Engineer: The target is type I 3-dehydroquinate dehydratase from Enterobacteriaceae.

Target sequence: MFNIMIRKFGEMTFEKAGVARTEEEAMSLVLVALRSSPEIIDAEYVAAEGEIKEIKAVAKELGVKGFRKLKLSRESYVIGKQGQYLDENSAIVLLNKITRYGFQIEQYKTCFELYEKGLLDTLTIVRA

Starting minibinder: SRERRLLERIREEVRYIMPELREYIRLAEGETRRELERLYEILKNNPNPPPREFERLRRRYHRLSKAFLIEYYERRLQ

A model of the two together, with the target as the first chain:
């Protein structure tokens, strides 16, 4: 099963627009979304169970230490450890993966600081 | 000031766009790839454009990224 994810003009994060049973169906629904909706500027599909697993795998590949689930009403995770540094390019890759799978970083200030400073202390991500 | 906050948002948005452009260029073909490459060079050479120019460049980015995605998924379905 795959989640169909879309991002609209003026939005920084993806939202879930549907589901598909097969990869071919998922690709077809992404095409329909892109062709039929002028406000949709980006679309993709992701394995429904694999979203957070993919984010965790990318964080681990980038050398980020720490990844834990929070017990909150919305699906939430903490990534990183205090004092950890992540270079600007790695921070951009991680932030892009987080937002493409429909999570938000708790505050834009944190996102801005990552781009400017290349610092990843700890990030709280929340399913949008 | 309002101007400073606007310029900071533009700078942040350009930094978000640039990695996506590189990935799209890597995967794109034909004229869409060449158009994406031209946009990438414009933003690389002017990473903090004035707000009116940035609005024009952002619309161009959205048009090109969408065209790329449609072409990309069409190829994968064939």
């Amino acid at each position: 099963m795959f989640n169909i994810m879309i991002r609209k003009f003026g939005e920084m994060t993806f939202e879930k627009a549907g589901v598909a049973r097969t990869e071919e169906e998922a690709m077809s629904l992404v095409l329909v979304a892109l062709r039929s909706s002028p406000e949709i500027i980006d679309a993709e599909y992701v394995a429904a169970e694999g979203e957070i697993k993919e984010i965790k795998a990318v964080a681990k590949e980038l050398g980020v230490k720490g990844f834990r689930k929070l017990k909150l009403s919305r699906e939430s995770y903490v990534i990183g450890k205090q004092g950890q540094y992540l270079d600007e390019n790695s921070a951009i890759v991680l932030l892009n993966k987080i937002t493409r799978y429909g999570f938000q970083i708790e505050q834009y200030k944190t996102c801005f600081e990552l781009y400017e400073k290349g610092l990843l202390d700890t990030l709280t991500i929340v399913r949008a | 000031s309002r101007e400073r906050r606007l310029l900071e948002r533009i700078r942040e948005e350009v930094r978000y766009i640039m990695p996506e452009l590189r990935e799209y260029i890597r995967l794109a073909e034909g004229e869409t790839r060449r158009e994406l490459e031209r946009l990438y060079e414009i933003l690389k050479n002017n990473p903090n454009p004035p707000p009116r120019e940035f609005e024009r460049l952002r619309r161009r980015y959205h048009r090109l990224s969408k065209a790329f995605l449609i072409e990309y998924y069409e190829r994968r379905l064939q």

All structures and binding outcomes here come from prediction, not measurement.

What happens in the first trial, with S65E, Y73W and L77Y in the binder's third helix?

Analyst: Predicted binding is greatly reduced. Binder Tyr73 originally lies against target Met27, Val30, Leu31 and Tyr45, Leu77 shares that hydrophobic patch, and Ser65 grazes target Ile41. The variant has no reliable pose, so crowding by the larger rings is only a guess.

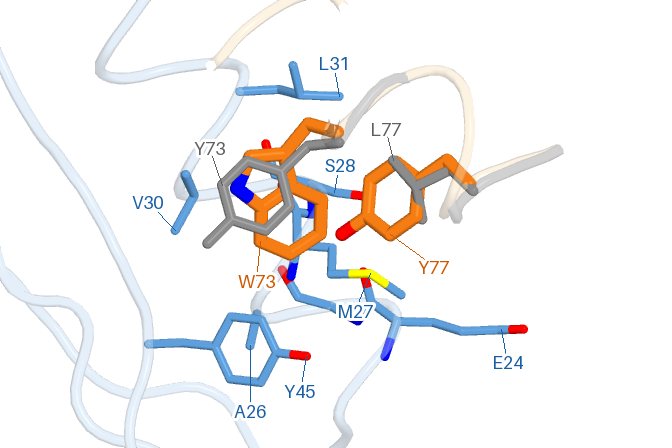
Y73W and L77Y overlaid on the earlier pose near target Met27, Leu31 and Tyr45, with old side chains gray, new ones orange and target residues blue. Each close-up shows one of several predicted models, with close polar atoms joined by dashes; the discussion ignores those that don't recur across predictions.

Engineer: What about R76F in the same helix?

Analyst: It is predicted to weaken binding. Binder Arg76 forms a salt bridge with target Glu23, hydrogen-bonds to Tyr45 and rests on Met27. The variant cannot be placed confidently, but phenylalanine can make neither polar interaction, which likely matters.

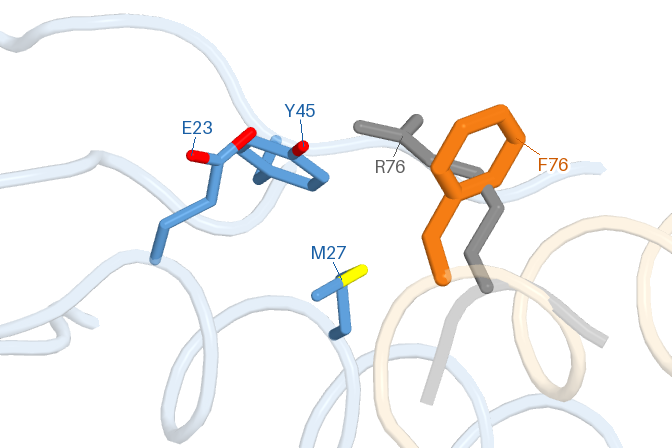
R76F overlaid on the earlier pose, with target Glu23, Met27 and Tyr45.

Engineer: And R15K, in the first helix?

Analyst: Predicted binding is essentially unchanged, so the starting sequence remains the working design. Binder Arg15 pairs with target Glu88, touches Tyr115 and hydrogen-bonds to its backbone. Lysine only brushes Tyr115, suggesting those interactions are dispensable here.

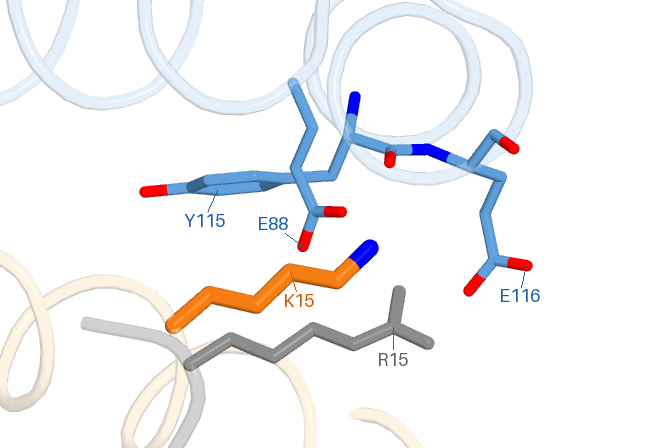
R15K beside target Glu88, Tyr115 and Glu116.

Engineer: How do E8A, R58K and Y73R fare together?

Analyst: They are predicted to be strongly deleterious, with no dependable pose. Beforehand, binder Glu8 touches target Phe112, and Arg58 skims Phe9. Replacing binder Tyr73 with a charged residue on a hydrophobic patch is a plausible cause, though it is not isolated.

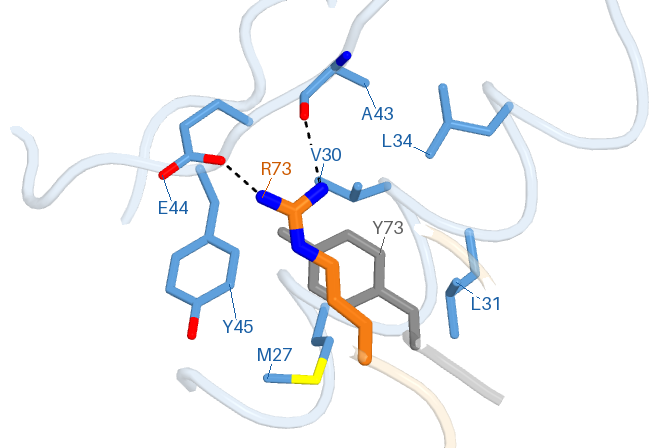
Y73R among target Met27, Val30, Leu31 and Tyr45.

Engineer: What does E12F do in the first helix?

Analyst: It is predicted to strengthen binding and enters the working design. Binder Glu12 touches only target Tyr115, whereas phenylalanine also reaches Met12 and Phe112. Binder Arg15 and Tyr16 gain backbone hydrogen bonds to Tyr115 too. This nonpolar, aromatic surface probably suits a ring better than a carboxylate.

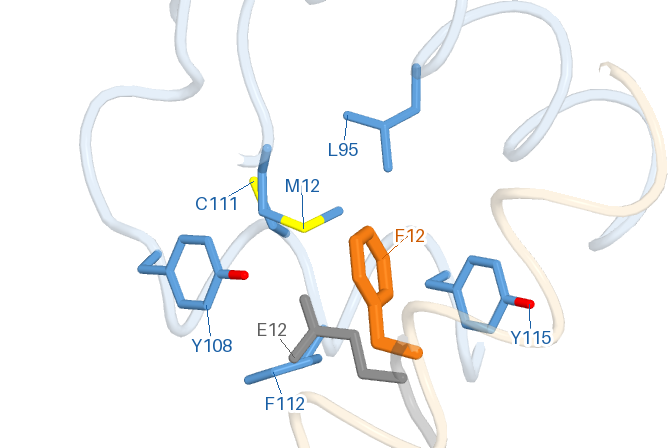
E12F with target Met12, Phe112 and Tyr115.

Engineer: And L27H, further along that helix?

Analyst: The mutation is predicted to be neutral and is not kept. Neither side chain contacts the target consistently. The two new backbone hydrogen bonds disappear, which suggests they contribute little.

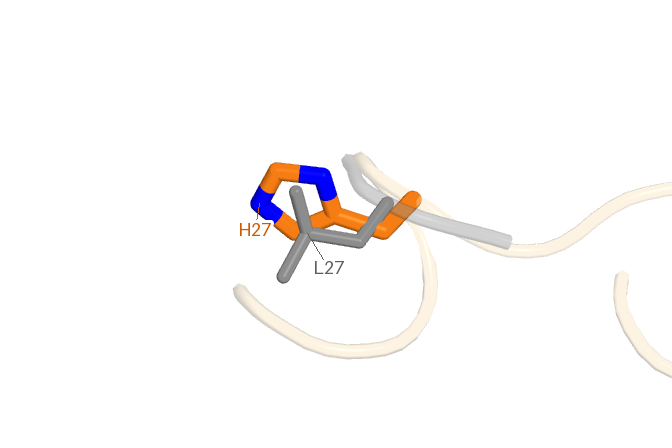
L27H, with no target residue near enough to draw.

Engineer: What comes of F12P, R15P and E20Q?

Analyst: Predicted binding is reduced. Binder Pro12 hardly reaches target Met12, Pro15 touches Ile92 but loses arginine's salt bridges to Glu88 and Glu116, and the pose shifts. Binder Gln20 does hydrogen-bond to target Asp42. Losing the ring and placing two prolines in a helix probably outweigh that bond.

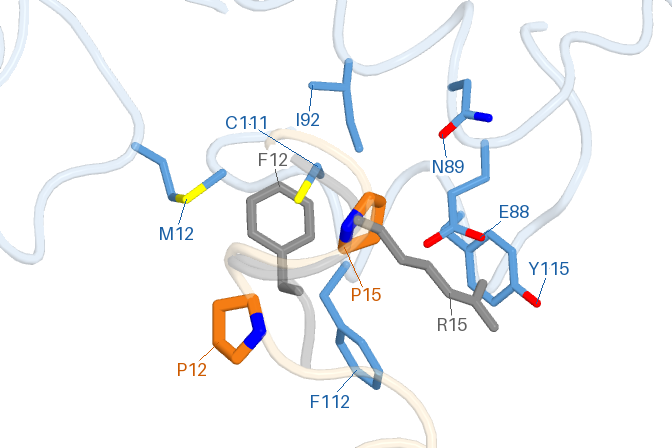
F12P and R15P near target Met12, Glu88, Ile92 and Tyr115.

Engineer: How about R9D in the first helix, with R58L and E74K in the third?

Analyst: The combination is predicted to be deleterious. The binder shifts, losing Arg9's hydrogen bond to the target Gly10 backbone and Arg58's faint contact with Phe9. Position 74 still touches target Leu31, but its salt bridge with Arg35 becomes a meeting of positive charges. That repulsion may contribute.

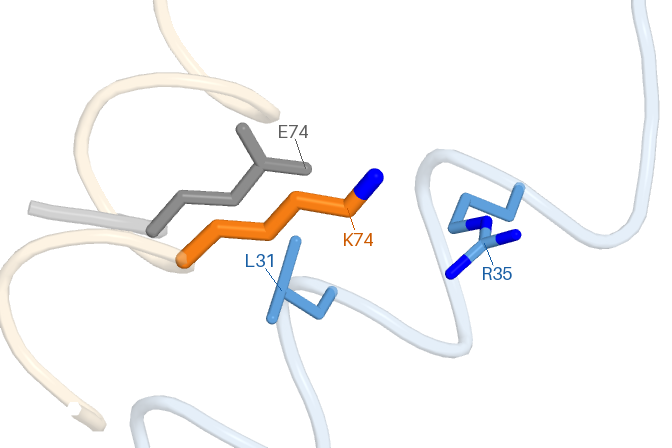
E74K beside target Leu31 and Arg35.

Engineer: And R58K alone?

Analyst: Predicted binding is about the same, and arginine stays. Lysine gives up the marginal contact with target Phe9, while binder Phe12 trades target Phe112 for Ile92. This makes R58K an unlikely explanation for the fourth trial.

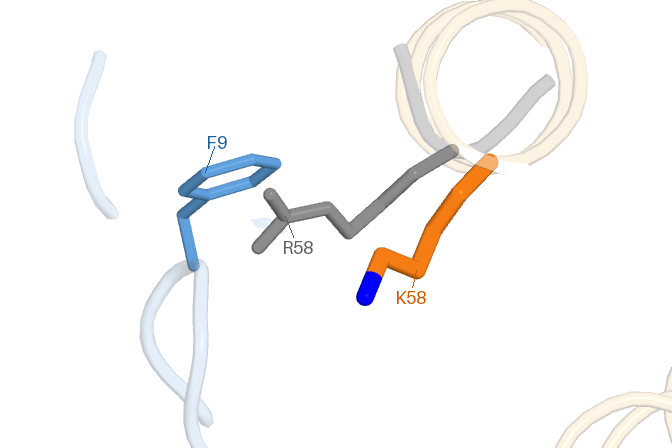
R58K near target Phe9.

Engineer: What follows from E8R and E20Q in the first helix, plus H62N in the third?

Analyst: Predicted binding is improved, and all three join the working design. Binder Arg8 keeps the contact with target Phe112 and adds a salt bridge to Glu116. Binder Gln20 gives up a salt bridge with target Arg100 but removes a negative charge beside Asp42. Asn62 touches target Phe9 and Ile41 more lightly than histidine does. Better charge matching may explain the gain, but no single mutation can be credited.

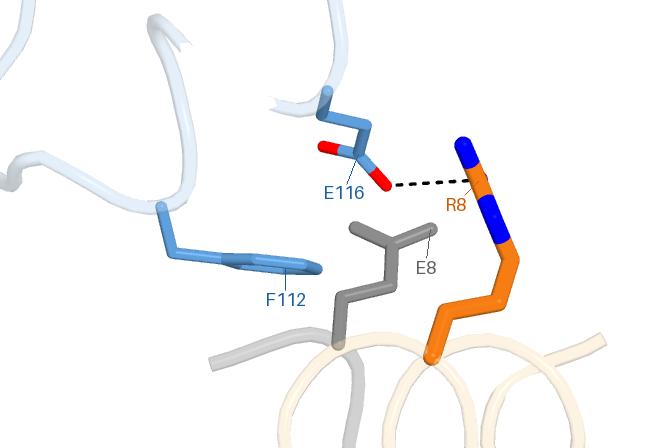
E8R with target Phe112 and Glu116, the old binder overlaid on the new pose.

Engineer: What about F12E, R15L and N62Y?

Analyst: Together they are predicted to weaken binding. Binder Glu12 retains target Phe112 and Tyr115 but loses Met12 and Cys111. Leu15 exchanges polar bonds to target Glu88 and Asn89 for added packing on Ile92 and Tyr115, while Tyr62 settles against target Phe9 and Ile41. Given the result for E12F alone, its reversal is the likeliest cause.

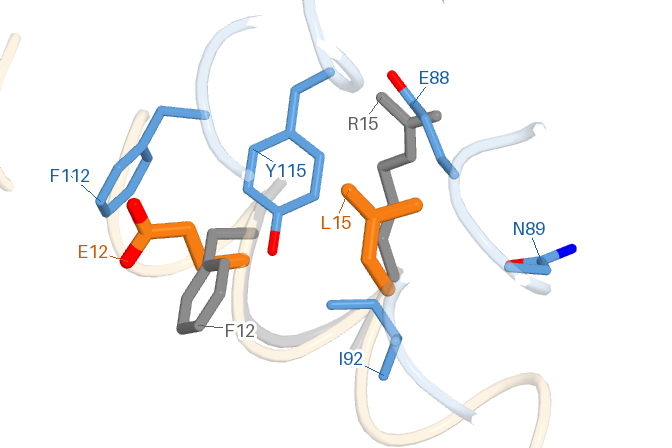
F12E and R15L near target Glu88, Ile92, Phe112 and Tyr115, the old binder overlaid on the new pose.

Engineer: And R8L, R15H and Y73W?

Analyst: They are predicted to weaken binding sharply. Binder Leu8 loses the salt bridge to target Glu116, and His15 loses the one to Glu88, instead touching Ile92 and hydrogen-bonding to Tyr115. Binder Trp73 meets the same target residues as tyrosine. Lost charge pairing or a poorer ring fit may matter, but the contacts do not clearly explain so large a drop.

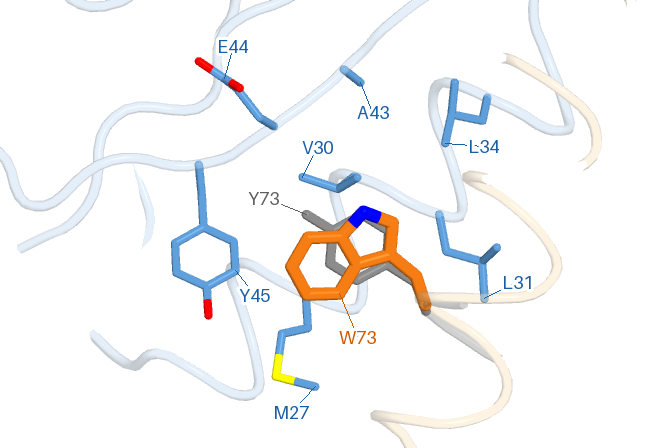
Y73W among target Met27, Val30, Leu31 and Tyr45.

Engineer: What does R5E do, near the start of the first helix?

Analyst: It is predicted to be neutral and is not adopted. Binder Arg5 lies against target Phe112 and pairs with Glu116, while glutamate makes no lasting contact. Perhaps binder Arg8, which engages both residues, makes Arg5 redundant.

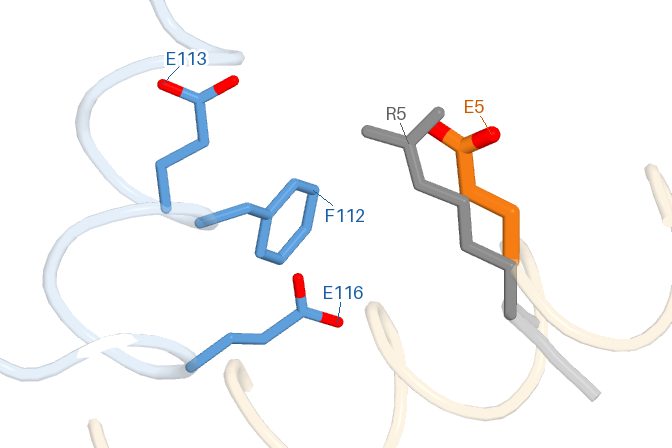
R5E near target Phe112, Glu113 and Glu116.

Engineer: And R5L?

Analyst: Predicted binding is again unchanged, so Arg5 stays. Leucine just grazes target Phe112 and cannot form the salt bridge. Positive, negative and nonpolar side chains all appear tolerated here.

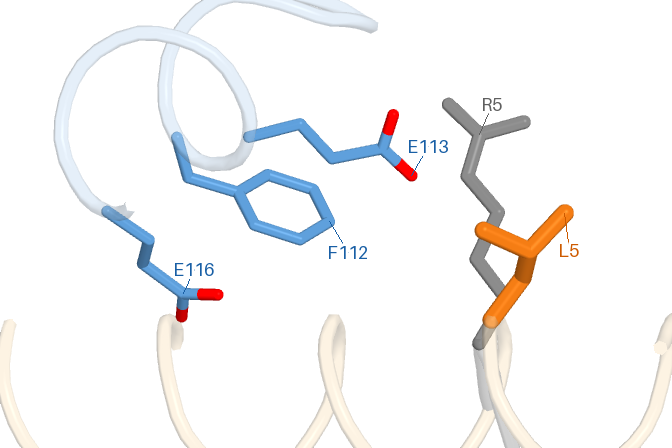
R5L near target Phe112, Glu113 and Glu116.

Engineer: How do K66D, I70F and Y73H fare in the third helix?

Analyst: Predicted binding is severely reduced, and no trustworthy pose emerges. Binder Lys66 hydrogen-bonds to the backbone of target Leu34, Ser37 and Ile40, a donor role aspartate cannot fill. Binder Ile70 sits against target Leu31 and Leu34, beside the patch under Tyr73. A bulkier phenylalanine or a smaller, more polar histidine could also spoil the fit.

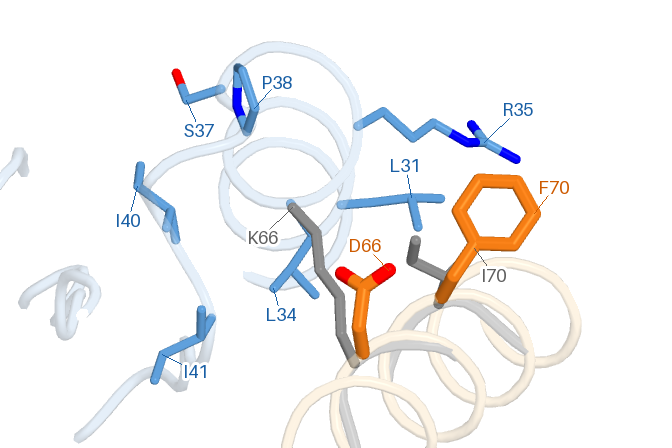
K66D and I70F overlaid on the earlier pose, with target Leu31, Leu34, Ser37 and Ile40.

Engineer: What about Y16F, P19Y and Y24W in the first helix?

Analyst: They are predicted to be beneficial and are carried forward. Binder Phe16 loses tyrosine's hydrogen bond to target Thr99, but adds Ile92 to its contacts with Met12, Leu95 and Asn96. Where binder Pro19 has no stable contact in the working design, tyrosine covers target Ile92, Val93 and Asn96. Trp24 rests against target Asp42 instead of hydrogen-bonding to it, and binder Ser65 gains a bond to the target Ile41 backbone. Broader packing and a more regular helix without proline may both help, though their effects cannot be separated.

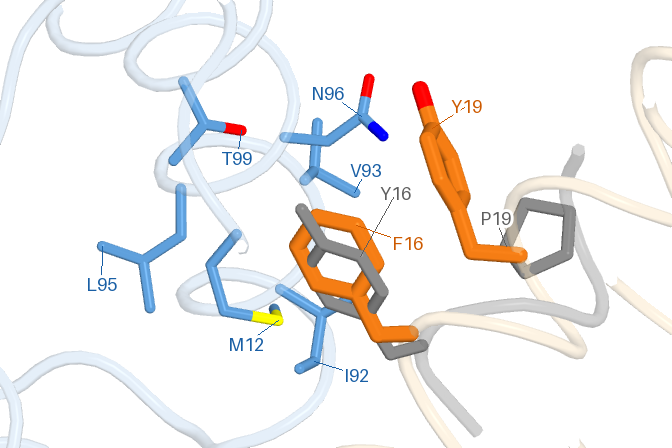
Y16F and P19Y with target Met12, Ile92, Val93, Leu95 and Asn96.

Engineer: Which design is best overall?

Analyst: That one, combining E8R, E12F, Y16F, P19Y, E20Q, Y24W and H62N. Its interface is confidently modelled, and predicted binding is greatly improved over the start.

Final sequence: SRERRLLRRIRFEVRFIMYQLREWIRLAEGETRRELERLYEILKNNPNPPPREFERLRRRYNRLSKAFLIEYYERRLQ

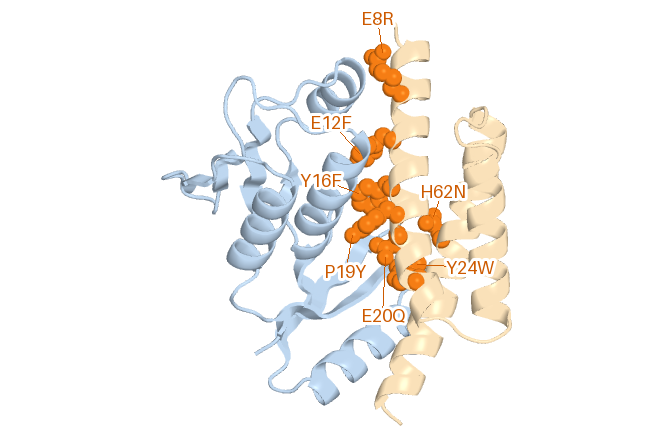
The final complex, with the target pale blue, the binder pale orange and side chains that differ from the start as orange spheres.

Engineer: What does this target want from a binder?

Analyst: On the binder's first helix, the predictions favor aromatic side chains at 12, 16 and 19, covering the target surface around Met12, Ile92, Leu95, Phe112 and Tyr115. Only Phe12 has support from a single mutation. As parts of combinations, they also favor Arg8 facing target Glu113 and Glu116, neutral Gln20 hydrogen-bonding to target Asn96 and Arg100, and Trp24 against target Asp42.

On the third helix, they favor keeping Lys66 as a donor to the target backbone, and Leu69, Ile70, Tyr73 and Leu77 along the hydrophobic stretch from target Met27 to Leu34. Binder Glu74 and Arg76 complement target Arg35 and Glu23. Binder positions 5, 27 and 58 tolerate the single mutations tried, and 15 accepts lysine.

The predictions argue against phenylalanine at 76 and, less directly, against prolines at 12 and 15 or a positive charge facing target Arg35. Every trial replacing binder Tyr73 greatly reduces predicted binding, always alongside other mutations, so keeping tyrosine is the cautious choice.